Designing a minibinder for ribosomal protein L25

The site on 50S ribosomal protein L25 from Pseudochrobactrum posed a mixed chemical problem. A loop and helix rich in glycine and positive charge lay beside a sheet whose exposed face interleaved hydrophobic, polar and charged side chains. A binder had to cover the greasy parts while replacing the hydrogen bonds that their neighbours made with water.

Target sequence: MSEVKTLKAVKRERAGKGSSRALRNDGQIPAVIYGDKQPALSVAIDYKTVYYLIYGGGFKSTVFNIEVDGQIIKAQPKDYQMDRVKDTPLHVDFIRVA

Starting minibinder, 93 residues: QEFSKEELREKIAELEKELTEKIKEFYAEEFDVEFFENYDDPEDAFFDFKEKALEKNSEKGKDQEPVASLLNKLFDAMMRFARLILELKRANQ

The starting binder met the site mainly through helices 4 and 5. On helix 4, Asp44 and Asp48 faced the target's basic region, while Phe47, Lys50 and Glu51 gathered around target His91. On helix 5, Glu65 paired with target Lys78, and Asn72 hydrogen-bonded to the sheet. All structures and rankings here came from computational prediction, and none was measured at the bench.

1. The first candidate, E25K with E43D, ranked better than the starting design and became the running best. Position 25, on helix 2, had no steady target contact with either charge. On helix 4, the shorter Asp43 still rested against target Leu90 but sat near the like charge of target Asp83. Binder Phe36 and Glu37 picked up contacts with the target's Gly16–Lys17 loop, which may have outweighed that repulsion. Neither substitution could be credited separately.

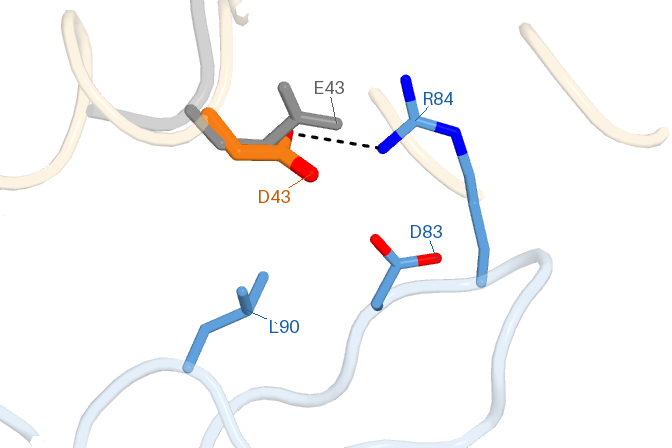
E43D beside target Asp83, Arg84 and Leu90, with the old side chain gray, the new one orange and target residues blue. Dashes in these pictures mark polar contacts in a single prediction; the discussion ignores those that don't recur across predictions.

2. E34M, on helix 3, ranked worse than the running best. Neither glutamate nor methionine engaged the target, but nearby binder Phe36 and Glu37 lost their hold on the target loop. Removing the charge may have shifted how this helix sat.

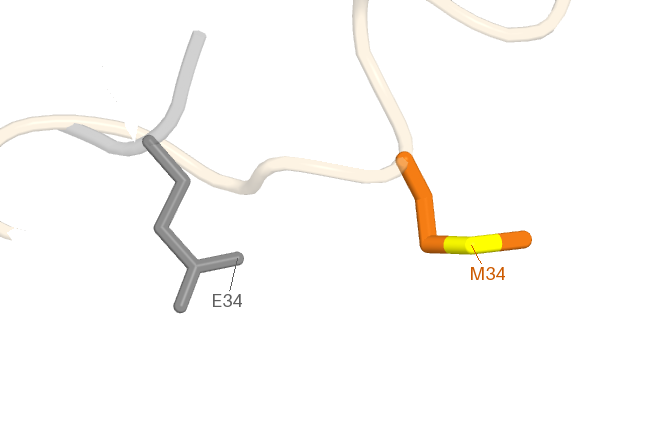
E34M, with the old binder laid onto the new pose and no target residue near enough to draw.

3. Combining D44N and K50R on helix 4 gave a worse ranking, and the binder could not be placed with confidence. Asp44 had formed a salt bridge with target Arg24, which neutral asparagine could not reproduce. Lys50 had bridged to target Asp93 and hydrogen-bonded to His91. Either substitution could have been responsible.

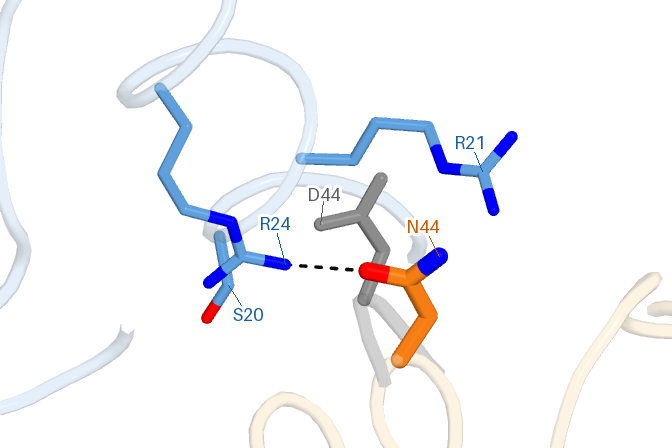
D44N with target Ser20, Arg21 and Arg24.

4. With L71I on helix 5, the candidate ranked worse. Neither isomer made steady target contact. Helix 4 gained some packing against the sheet, while binder Phe36 and Glu37 let go of the target loop. Moving the side-chain branch closer to the backbone may have disturbed the binder's own packing.

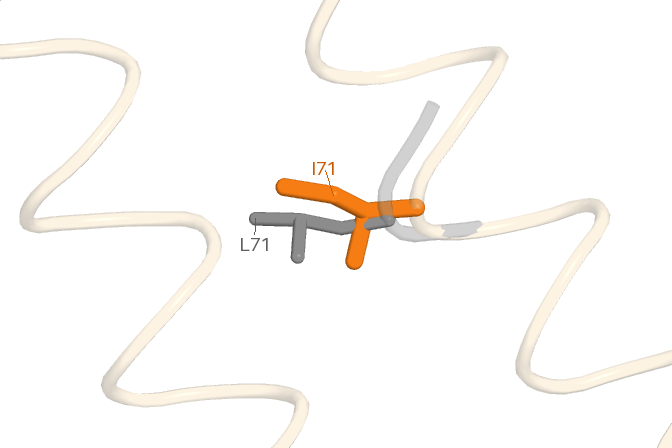
L71I, with no target residue within drawing distance.

5. L54K plus E65H ranked far worse and yielded no reliable pose. Leu54, on helix 4, had covered target Val32, a hydrophobic spot probably ill suited to lysine. Glu65 had lain against target Tyr34 and Ile95 while pairing with Lys78, and histidine lacked the charge for that pairing. The two costs could not be separated.

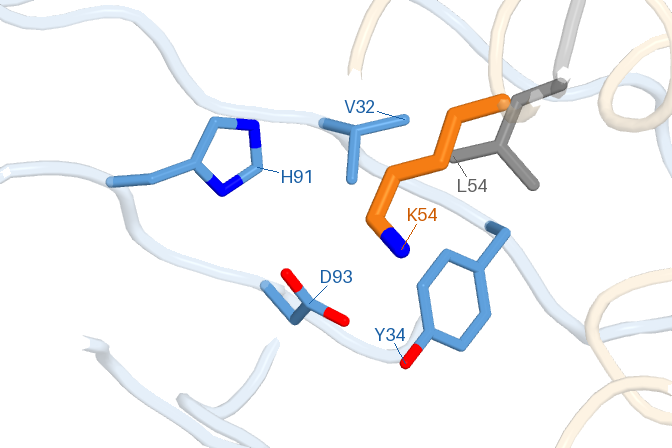
L54K laid onto the earlier design's pose, near target Val32, Tyr34, His91 and Asp93.

6. A candidate carrying D41E, D44E, K50E and E65Y ranked far worse, with its placement uncertain. The first two substitutions lengthened acids near target Arg24, and Tyr65 removed the partner of target Lys78. K50E put a negative charge where the binder had paired with target Asp93. Repulsion there was a plausible cause, though it was not isolated.

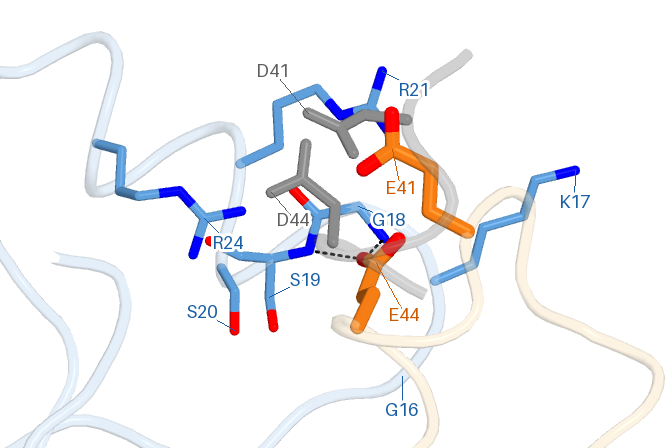
D44E and D41E beside the target's Gly16–Arg21 stretch and Arg24.

7. K50R alone ranked far worse, leaving no dependable model of the complex. Arginine kept the positive charge, so charge alone was evidently insufficient. Lysine's compact amine had reached both target His91 and Asp93, and the broad, flat guanidinium group probably fitted that space less well.

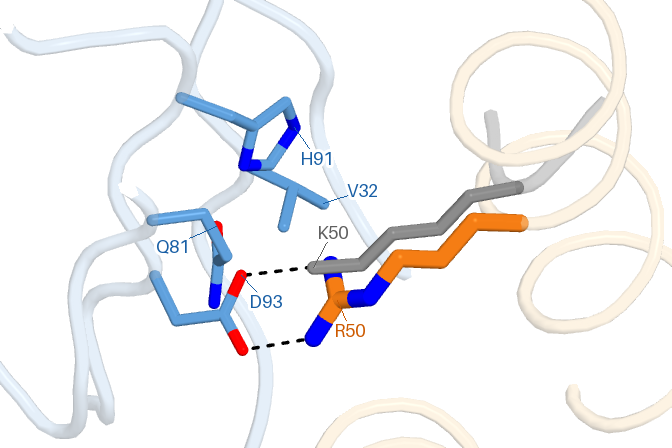
K50R with target Val32, Gln81, His91 and Asp93.

8. Pairing F36N with K50R produced a worse ranking. Here Arg50 kept the salt bridge to target Asp93 but lost His91, consistent with a problem of shape. On helix 3, Asn36 gave up the phenyl ring's contact with target Gly16 and Lys17. The contacts did not explain why this pair suffered less than K50R alone.

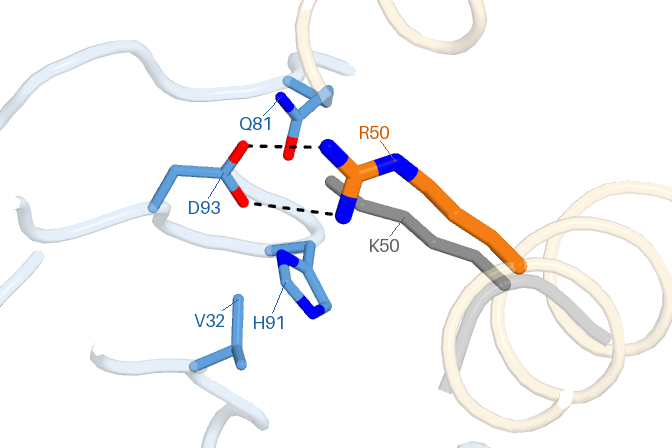
K50R in this candidate, among target Val32, Gln81, His91 and Asp93.

9. A77P, on helix 5, ranked far better and joined E25K and E43D in the running best. Neither alanine nor proline had steady contact with the target. However, binder Asp44 now nestled against target Gly18 and hydrogen-bonded to the backbone of Ser20 and Arg21. Proline tends to bend helices, so it may have reseated the binder. The loop contacts of binder Phe36 and Glu37 disappeared, showing that this arrangement could do without them.

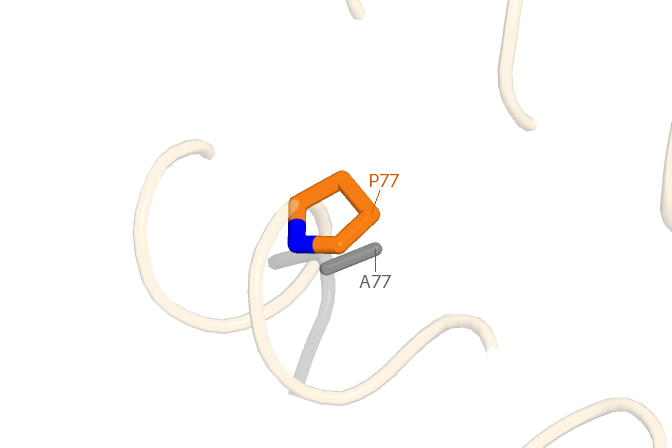
A77P, with the old binder laid onto the new pose and no target residue close enough to show.

10. F47M together with D48W, both on helix 4, ranked far worse than the new running best. Phe47 had spanned target Gln81, Leu90 and His91, whereas methionine reached only His91. Trp48 lost aspartate's hydrogen bond to target Ser19 and merely grazed Ala15, so its bulk apparently bought little useful packing.

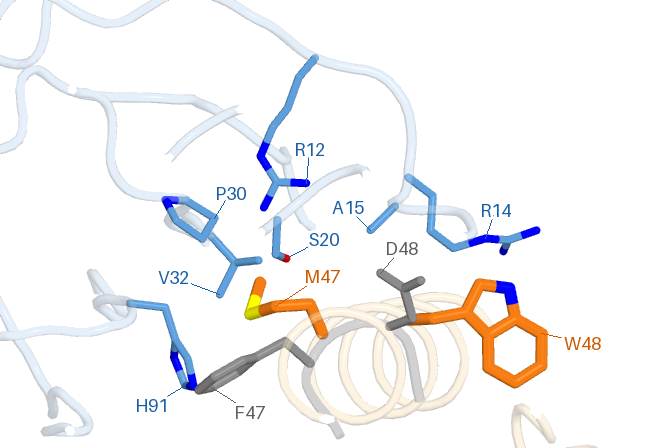
F47M and D48W with target residues including Arg14, Ala15, Ser20 and His91.

11. D43A and E65D left the ranking about the same and were not kept. Ala43 shed both the unfavourable approach to target Asp83 and the contact with Leu90, changes that may have cancelled. Asp65 no longer reached target Tyr34 but preserved the Lys78 salt bridge and Ile95 contact, suggesting that a shorter acid could serve.

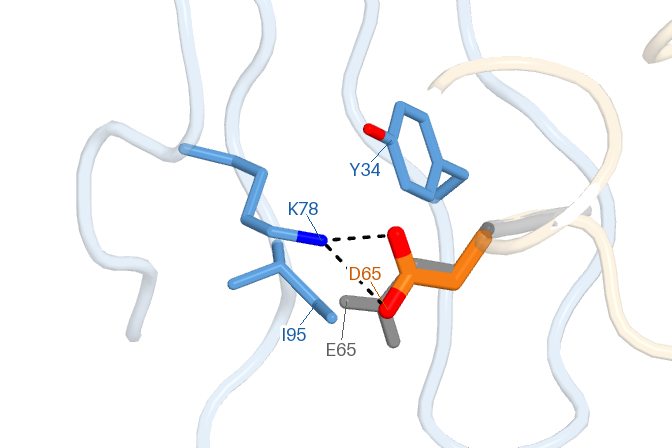
E65D with target Tyr34, Lys78 and Ile95.

12. The single substitution E65W ranked worse. Tryptophan still lay against target Tyr34 but lost Ile95 and the salt bridge to Lys78. Set beside the aspartate candidate, this suggested that negative charge mattered more at position 65 than a large aromatic surface.

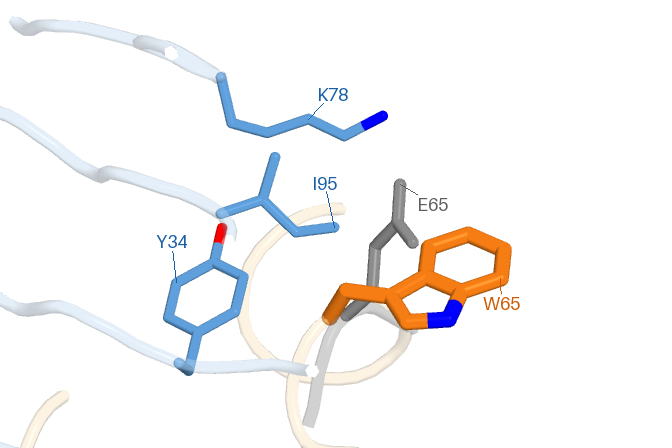
E65W with target Tyr34, Lys78 and Ile95.

13. The ranking was far worse for D41M with K50L, and no trustworthy pose emerged. In the running best, Asp41, in the loop before helix 4, paired with target Arg24, and Lys50 paired with target Asp93. Hydrophobic replacements could make neither salt bridge, which probably accounted for the drop.

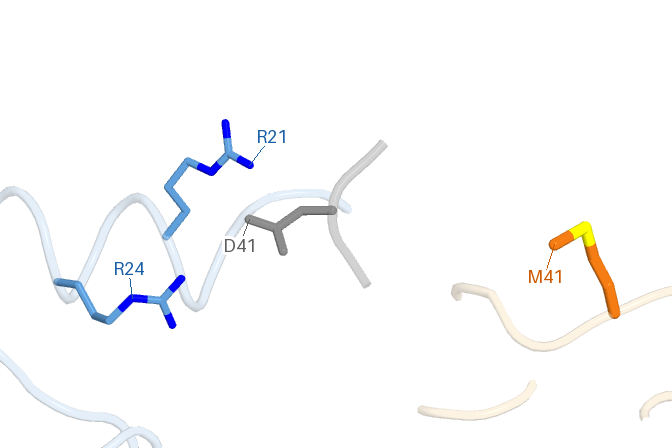
D41M laid onto the earlier design's pose, beside target Arg21 and Arg24.

14. Y39R, D48S, S58V and Q64P collectively ranked worse. Val58 on helix 4 and Pro64 on helix 5 added packing around target Pro39 and Ala40. However, loop residue Arg39 lost tyrosine's contact with target Lys17, possibly through charge repulsion, and Ser48 lost the hydrogen bond to target Ser19. Binder Glu51 and Lys52 also withdrew from target Arg14. The losses seemed to outweigh the gains.

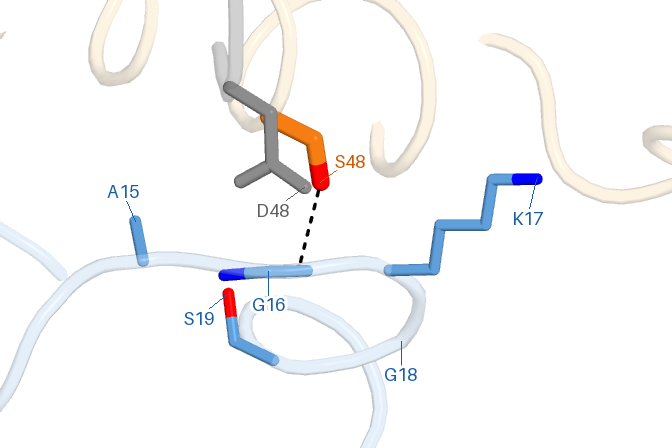
D48S beside the target stretch from Ala15 to Ser19.

15. The set K50I, K52T, L54Q and A68I ranked far worse and could not be positioned reliably. The original residues had met target Asp93, Arg14, Val32 and Tyr34, respectively. Losing the Lys50 salt bridge was one likely cost, but a polar residue at 54 or crowding by Ile68 on helix 5 could also have contributed.

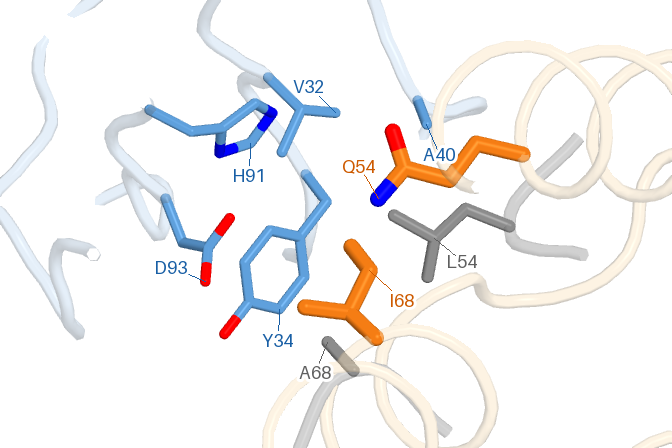
A68I and L54Q with target Val32, Tyr34, Ala40, His91 and Asp93.

16. Y39M with N72Q came out worse. Methionine did not maintain Tyr39's contact with target Lys17. Asn72 had hydrogen-bonded to target Asp79, Gln81 and Asp93. The longer glutamine kept the Gln81 bond and reached the backbone of Tyr80, but bonded to neither acid. Asparagine's length may have suited this cluster better, although the substitution was never tested alone.

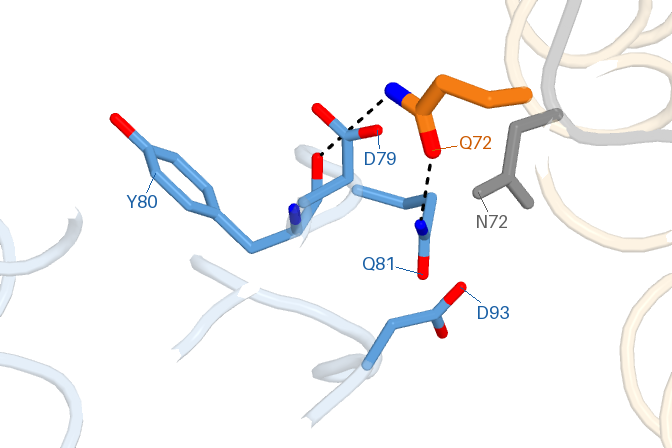
N72Q with target Asp79, Tyr80, Gln81 and Asp93.

17. D43E and E51K ranked roughly level with the running best, which stayed in place. Lys51 kept a hydrogen bond to target Ser42 but lost the Arg12 salt bridge and the contacts with Arg14 and His91. Glu43 gained a salt bridge to target Arg24, and binder Asp44 added hydrogen bonds, perhaps compensating.

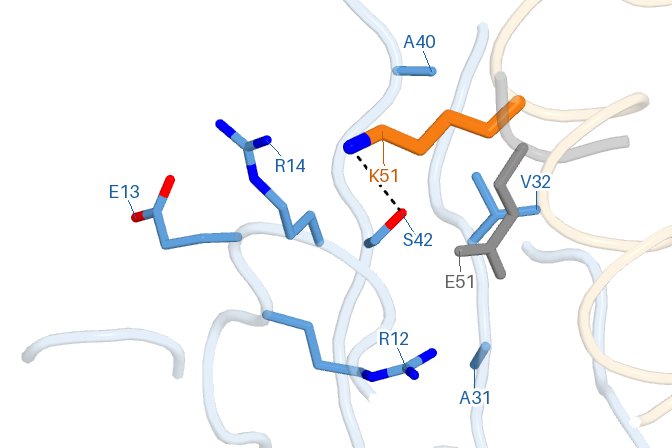
E51K with target residues including Arg12, Arg14, Val32 and Ser42.

18. A candidate combining K24G, A53M, S58L and D76Y ranked better and became the running best. Ser58 had only brushed the target, whereas leucine lay along its Lys37–Pro39 loop. On helix 5, Tyr76 traded a salt bridge with target Arg84 for packing and a hydrogen bond there, and also bonded to the backbone of Met82. Gly24 in a loop and Met53 on helix 4 lacked steady target contact, like their predecessors. The wider coverage plausibly helped, but no substitution was isolated.

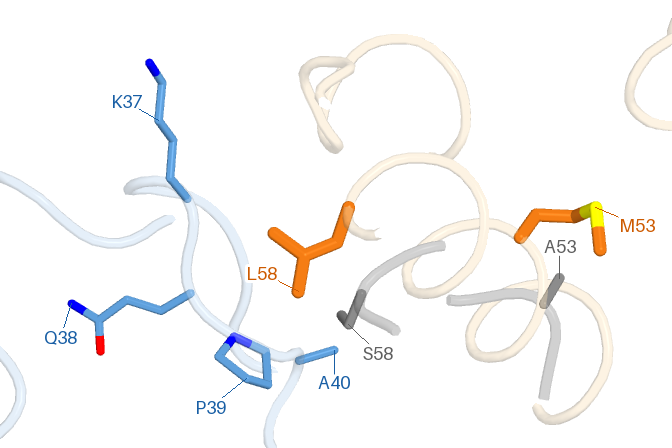
S58L and A53M with target Lys37, Gln38, Pro39 and Ala40.

That last candidate was the best overall. It carried K24G, E25K, E43D, A53M, S58L, D76Y and A77P, ranked far better than the start, and had a confidently predicted interface.

Final sequence: QEFSKEELREKIAELEKELTEKIGKFYAEEFDVEFFENYDDPDDAFFDFKEKMLEKNLEKGKDQEPVASLLNKLFYPMMRFARLILELKRANQ

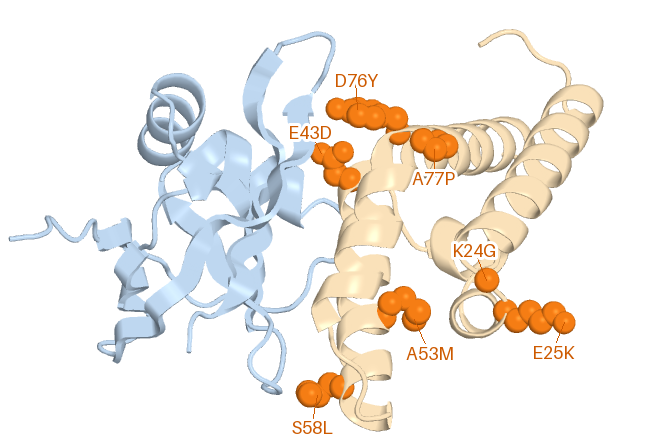
The final complex, with the target pale blue, the binder pale orange and side chains that differ from the start as orange spheres.

Overall, the predictions favoured acids facing the target's basic region: binder Asp41 and Asp43 at Arg24, Asp48 and Glu55 at Arg14, and Asp44 at the Gly18–Ser20 backbone. Across the sheet, they favoured lysine specifically at binder position 50 for target Asp93, an acid at 65 for target Lys78, and probably a short amide at 72. Binder Phe47, Leu54, Ala68 and Phe75 supplied hydrophobic packing, which Leu58 and Tyr76 extended to the flanking loops. Proline at 77 helped without any steady target contact.

Positions 43 and 51 appeared more tolerant. The changes to avoid, on these predictions, were replacing Lys50, even with arginine, and removing the charge at 65. Candidates that made position 54 polar or gave up Tyr39, Phe47 or the acids at 41, 44 and 48 also ranked worse, although always alongside other substitutions.